# Reading a minibinder's interface with profilin

The target is a profilin from Pseudomonas, and the binder is a helical miniprotein of 92 residues.

Target sequence: MNTWQSYVDLNLVGAGLEHAAILGYDGQVWACSAGFAPSLEEITVLHSLFDLPLSALRYGFILDRRKYFTLYVNAHGLLGRRGSRGCVCIKTPEELVIGVYNEELHGSKALKIVETFTDYLRILSF

Starting binder: MSEAERRAEARRQAILFRKLAAHLLARLRRKLARLIDRGETMPAEKIAEIRGLIDHMEANVDLDEMTPEERRQFAEDLRLSRELIDRVEAMR

The site spans both ends of the target's chain. It includes W4, Y7, L10 and N11 near the N-terminus and a C-terminal stretch from F117 to F126, along with W30 on a strand and E94 and E95 in a loop.

All structures and binding effects here come from computation, and none is a laboratory measurement. Each round edits the best design so far, called the reference, and is compared with it. Edits always name binder residues.

## Helix 1 and its neighbours

Problem: Round 1 makes L20I/K31F, both on helix 1. How does the design fare?

Solution: It is predicted to bind far more weakly, and the edits are dropped. In the reference, binder L20 rests against target Y7, F117 and Y120. Binder K31 forms a salt bridge with target E94 and hydrogen bonds to the backbone of L124 and F126. Phenylalanine cannot supply these polar links, a plausible cause, but the variant has no reliable pose and either edit could be responsible.

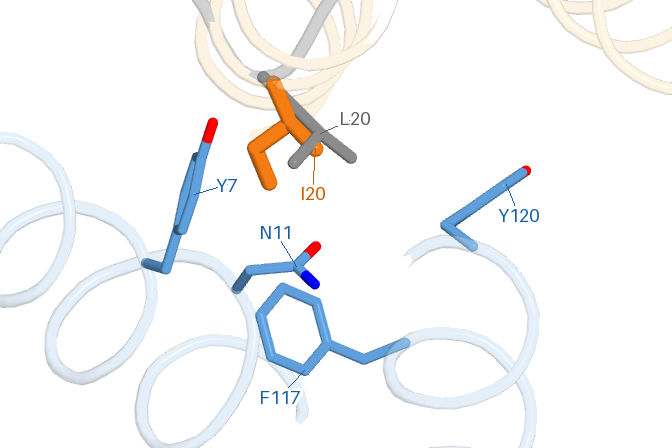
L20I is shown near target Y7, F117 and Y120, with the old side chain gray, the new one orange and target residues blue. Each close-up shows one of several predicted models, with close polar atoms joined by dashes; some don't hold up in repeat predictions, and the text doesn't count them.

Problem: Round 2 tries L24W/M42W, on helix 1 and the following loop. What happens?

Solution: The pair is predicted to be severely damaging, so the reference stays. Binder L24 sits against target Y120 and L124, and binder M42 against target F126. Two bulky indole rings may crowd these contacts, though no trustworthy complex emerges to show it.

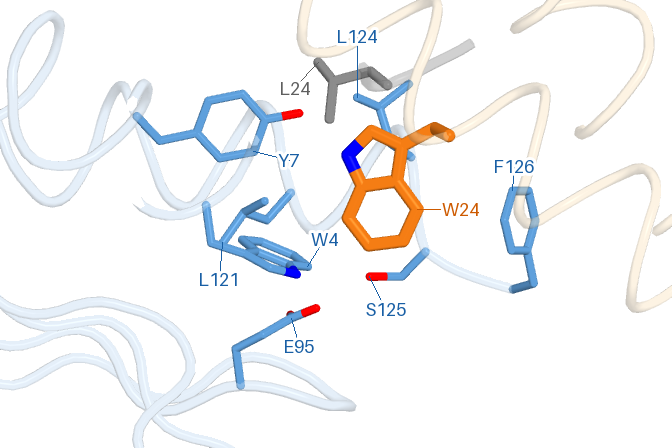
L24W is shown with target W4, Y7, L121 and L124.

Problem: What follows from H23Q/A33R, both on helix 1, in round 3?

Solution: The modelled interface improves, and this design becomes the reference. Binder H23 touches target T3 and W4, whereas Q23 touches only T3. Binder position 33 has no lasting target contact before or after. These contacts do not explain the gain, and neither edit can claim it alone.

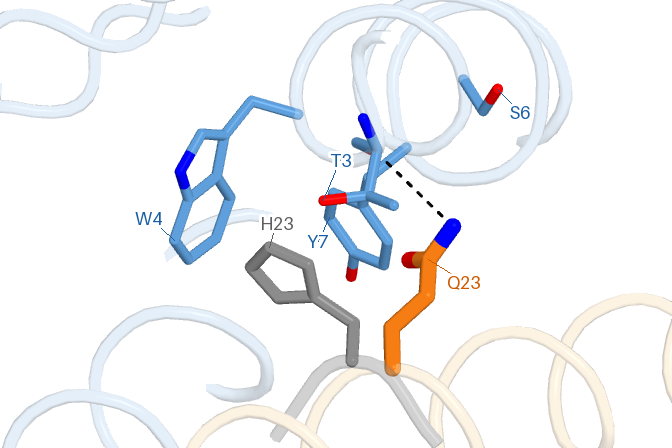
H23Q is shown beside target T3, W4, S6 and Y7.

Problem: Round 4 introduces L20Y/E49Y, one tyrosine each on helices 1 and 2. What is the effect?

Solution: The edits are predicted to impair binding greatly and are discarded. Binder L20 normally meets target Y7, F117 and Y120, while binder E49 lies against target I123. A hydroxyl buried at position 20 without a partner could be costly. With two edits and no dependable pose, that remains a guess.

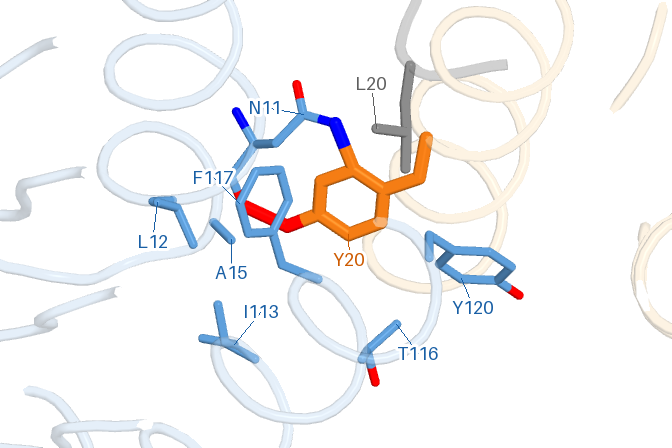
L20Y is shown among target N11, T116, F117 and Y120.

## The middle of helix 1

Problem: Round 5 combines Q23R/R27A, one helical turn apart. How does it compare?

Solution: It is predicted to weaken binding sharply and is not kept. Binder R23 leaves target T3 to touch S6 and hydrogen bond with N11. Binder R27 had salt bridges to target E94 and E95 and lay against W4 and L124, but A27 only grazes L124. The missing charge pairs are a likely cost, and the arginine at position 23 does not replace them.

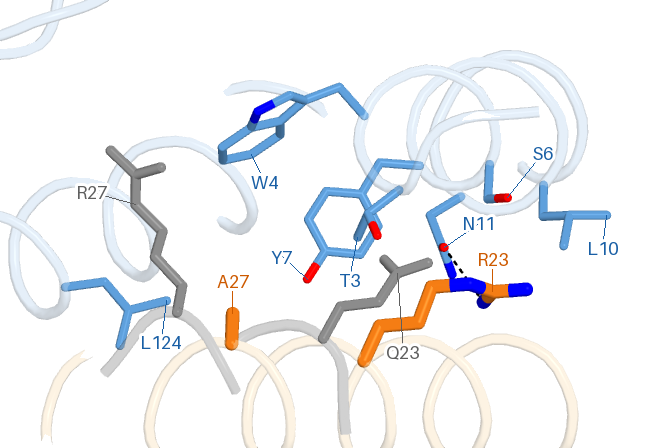
Q23R/R27A is shown with target T3, W4, S6, N11 and L124.

Problem: What does L24V/E49L, on helices 1 and 2, do in round 6?

Solution: The modelled interface deteriorates, and the reference stands. The shorter binder V24 keeps target Y120 but loses L124, and binder L49 scarcely reaches target I123, which E49 contacted. Elsewhere, binder K31 gains contact with target L124, and binder K46 a hydrogen bond to the backbone of target S125. These additions apparently fail to offset the thinner packing.

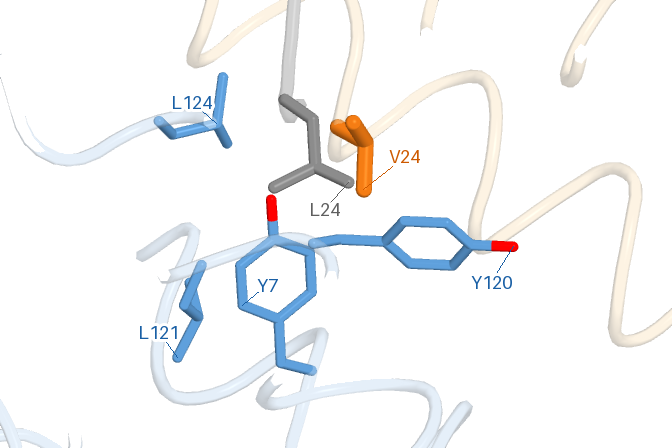
L24V is shown near target Y7, Y120, L121 and L124.

Problem: Round 7 makes Q23L/A26E on helix 1. What is the result?

Solution: This design is predicted to bind more tightly and becomes the reference, retaining A33R. Where binder Q23 touched only target T3, L23 reaches T3, W4, Y7 and F117. A nonpolar side chain plausibly suits this aromatic surface better than an amide. Binder position 26 has no steady target contact in either form, but E26 arrives with L23, so their contributions cannot be separated.

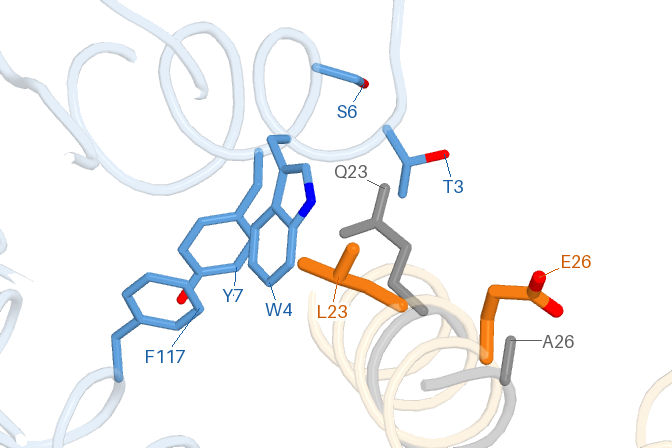
Q23L/A26E is shown with target T3, W4, Y7 and F117.

Problem: How does K19E/L24P, again on helix 1, perform in round 8?

Solution: A large loss of binding is predicted, and both edits are set aside. In the reference, binder K19 touches target L10, and binder L24 meets target Y120 and L124. The variant cannot be placed reliably. Proline lacks the backbone NH that a helix needs and may distort helix 1, although the charge reversal at position 19 could also contribute.

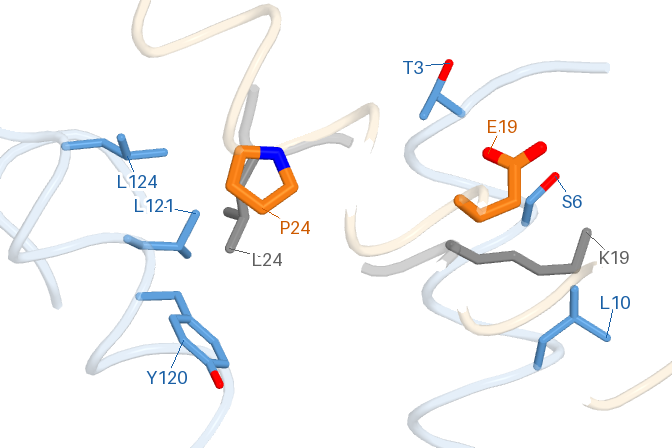
K19E/L24P is shown with target S6, L10, Y120 and L124.

## In and around the target's C-terminal patch

Problem: Round 9 makes the single edit I50L on helix 2. What changes?

Solution: The edit is predicted to be tolerated, with no clear gain, so I50 stays. Binder L50 keeps the contact with target F126 and adds I123, while binder K31 loses its hydrogen bond to the F126 backbone. The gain and loss may cancel, and either isomer seems to suit this nonpolar spot.

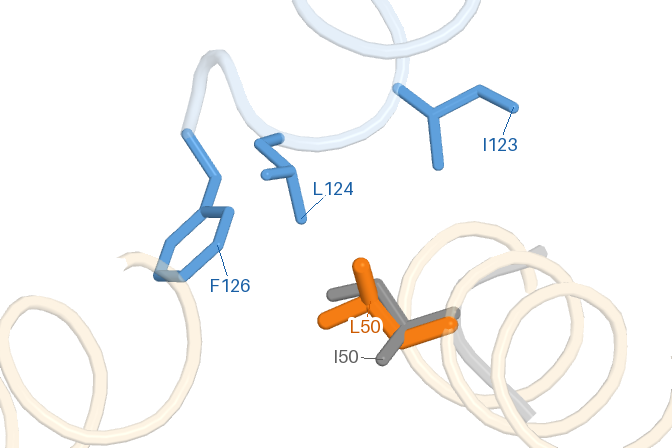
I50L is shown beside target I123, L124 and F126.

Problem: What is the effect of R27D alone, on helix 1, in round 10?

Solution: It is predicted to weaken binding and is left behind. Binder R27 pairs with target E94 and E95 and lies against W4, W30 and L124. D27 retains only L124. Neighbouring contacts shift too, with binder L23 giving up target T3 and W4 and picking up S6. This single edit shows that the predictions prefer arginine here, probably because a short, negative side chain can neither cover the tryptophans nor pair with the glutamates.

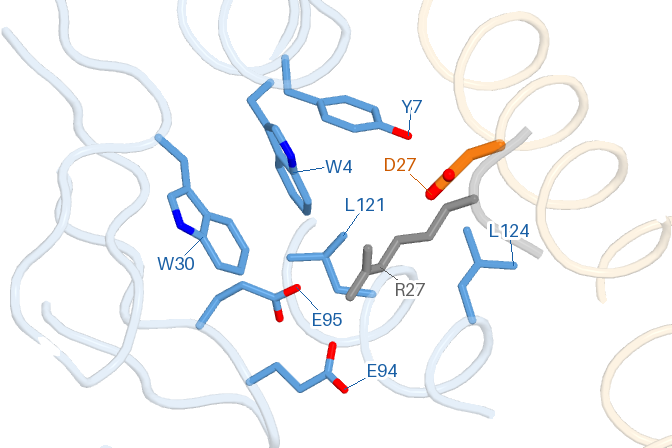
R27D is shown with target W4, W30, E94, E95 and L124.

Problem: Round 11 tries R18Y, earlier on helix 1. How does it fare?

Solution: The edit is predicted to be advantageous and joins the reference. Neither R18 nor Y18 of the binder makes a steady target contact. However, binder K19 and L23 now touch target N2, with K19 also forming a backbone hydrogen bond to it. Binder L23 loses target Y7, and binder R27 loses target W4. The benefit appears indirect, and the contacts do not reveal its cause.

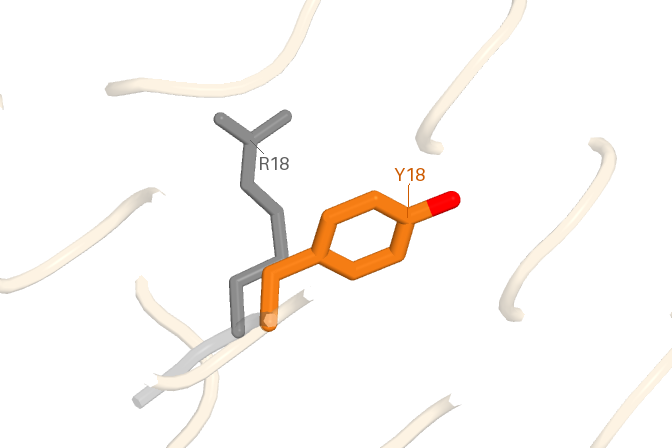
R18Y is shown with no target residue close enough to be drawn.

Problem: Round 12 pairs L28Y/M42E, on helix 1 and the loop. What follows?

Solution: The modelled interface deteriorates drastically, and the reference is unchanged. Binder L28 contacts target L124 and F126, and binder M42 also meets F126. A larger, partly polar ring and a carboxylate may both suit this oily patch poorly. No credible pose is available to tell which matters more.

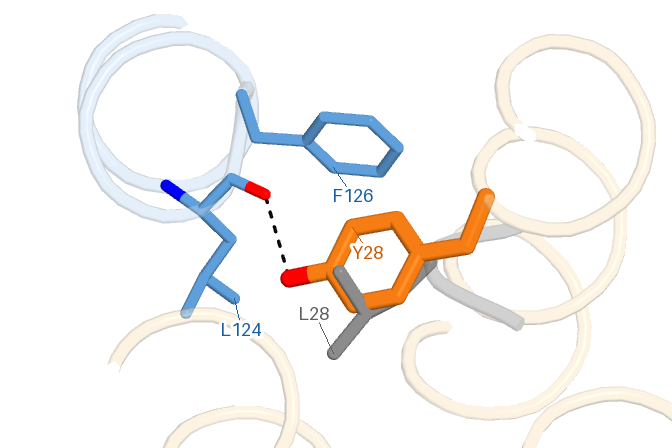
L28Y is shown next to target L124 and F126.

Problem: What does L20F/L28M, both on helix 1, do in round 13?

Solution: Predicted binding is about the same, and the pair is not adopted. Binder F20 keeps target Y7, F117 and Y120 and adds W4. Binder M28 holds target L124 but loses F126, while binder I50 gains target I123. A ring can evidently fit at position 20, at least alongside M28, so bulk there is not enough to explain round 4.

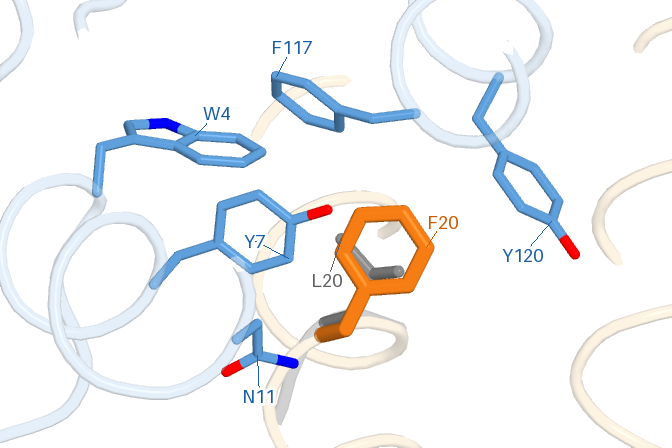
L20F is shown among target W4, Y7, F117 and Y120.

## In and around the target's N-terminal patch

Problem: Round 14 makes K19R/L53V, on helices 1 and 2. How does it compare?

Solution: It is predicted to bind much more weakly and is dropped. Binder R19 trades target N2 for L10 and N11, with a hydrogen bond to N11. Binder L53 spans target Y120, I123 and L124, but V53 reaches only L124. Among other shifts, binder L16 loses target L10 and binder R27 loses target W30. Reduced coverage at position 53 is a plausible cause, though it is not tested alone.

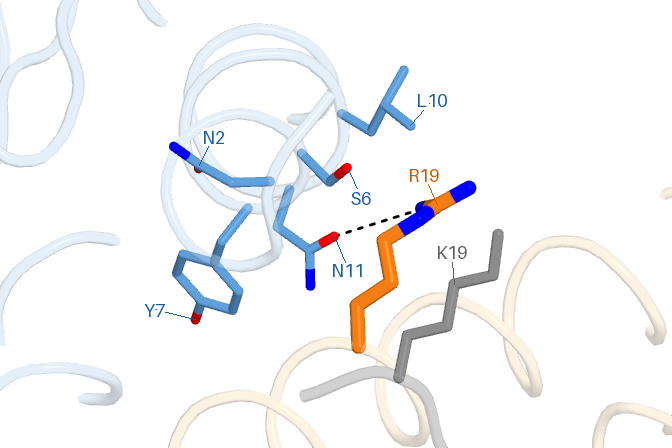
K19R is shown with target N2, Y7, L10 and N11.

Problem: What happens with L23P/K31F, both on helix 1, in round 15?

Solution: The pair is predicted to be highly damaging, so the reference holds. Binder L23 lies against target N2, T3 and W4, and binder K31 links to target E94 and the backbone of L124 and F126. No convincing pose remains. Proline may disrupt the helix, while phenylalanine removes the lysine's polar links. K31F also appears in round 1, but with another edit each time, so its own cost is uncertain.

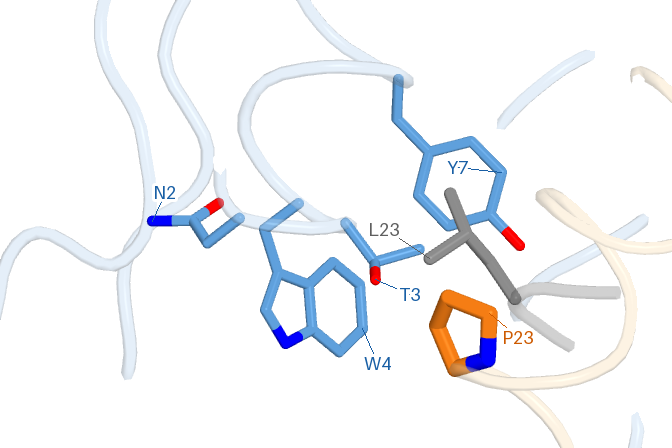
L23P is shown near target N2, T3, W4 and Y7.

Problem: Round 16 makes K19I alone on helix 1. What is the outcome?

Solution: The edit is predicted to be neutral, and K19 is retained. Binder I19 gives up target N2 and lies against S6, Y7, L10 and N11. Binder L23 exchanges target N2 for Y7 and F117, and binder E26 gains a hydrogen bond to target T3. Losing the N2 contacts need not be costly, then, which adds to the suspicion of L53V in round 14.

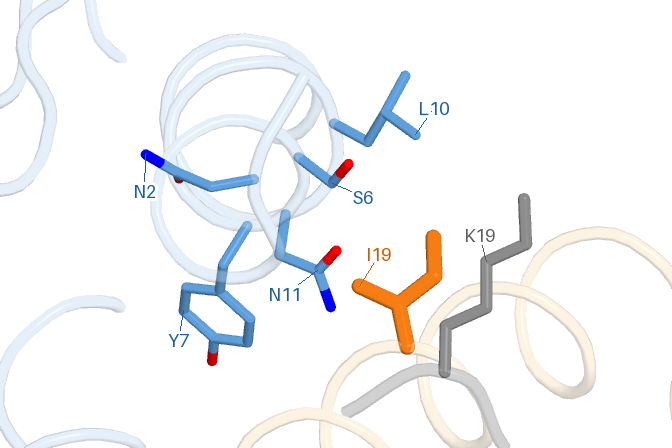
K19I is shown with target N2, S6, Y7, L10 and N11.

## The whole interface

The best design is the reference from round 11, which differs from the start by R18Y/H23L/A26E/A33R. It is predicted to bind far more tightly than the starting binder, and its modelled interface is confident.

Final binder: MSEAERRAEARRQAILFYKLAALLLERLRRKLRRLIDRGETMPAEKIAEIRGLIDHMEANVDLDEMTPEERRQFAEDLRLSRELIDRVEAMR

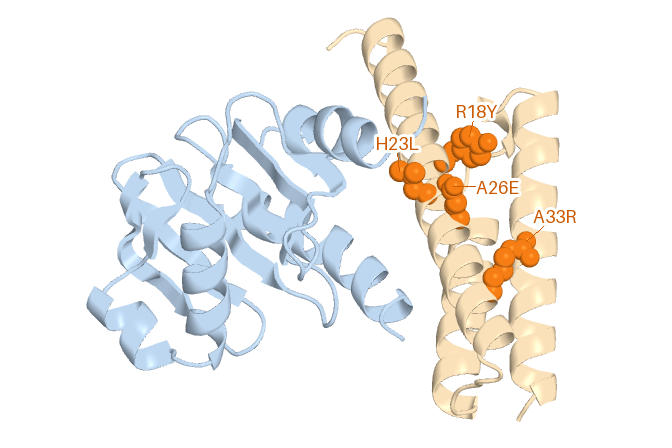
The whole final complex is shown with the target pale blue, the binder pale orange and the side chains that differ from the start as orange spheres.

The predictions favor a nonpolar binder face with well-placed positive charges. Binder L20 covers target Y7, F117 and Y120, where phenylalanine also appears acceptable. Binder L24 and L53 span target Y120 and L124, while binder L28, L32, L35, M42 and I50 surround target F126. Near the target's N-terminus, leucine is the favored residue tried at binder position 23, and position 19 accepts lysine or isoleucine.

For charge, the predictions favor binder R27 against target E94 and E95. The best design also keeps binder K31 linked to target E94 and the C-terminal backbone. Away from steady contact, Y18 is favored in its own right, whereas E26 and R33 are supported only as parts of pairs.

The clearest single change to avoid is aspartate at binder position 27. On the less certain evidence of paired edits, the predictions also disfavor alanine at 27, proline within helix 1, valine at 24 or 53, tryptophan at 24 or 42, isoleucine at 20, tyrosine at 20 or 28, phenylalanine at 31 and glutamate at 42.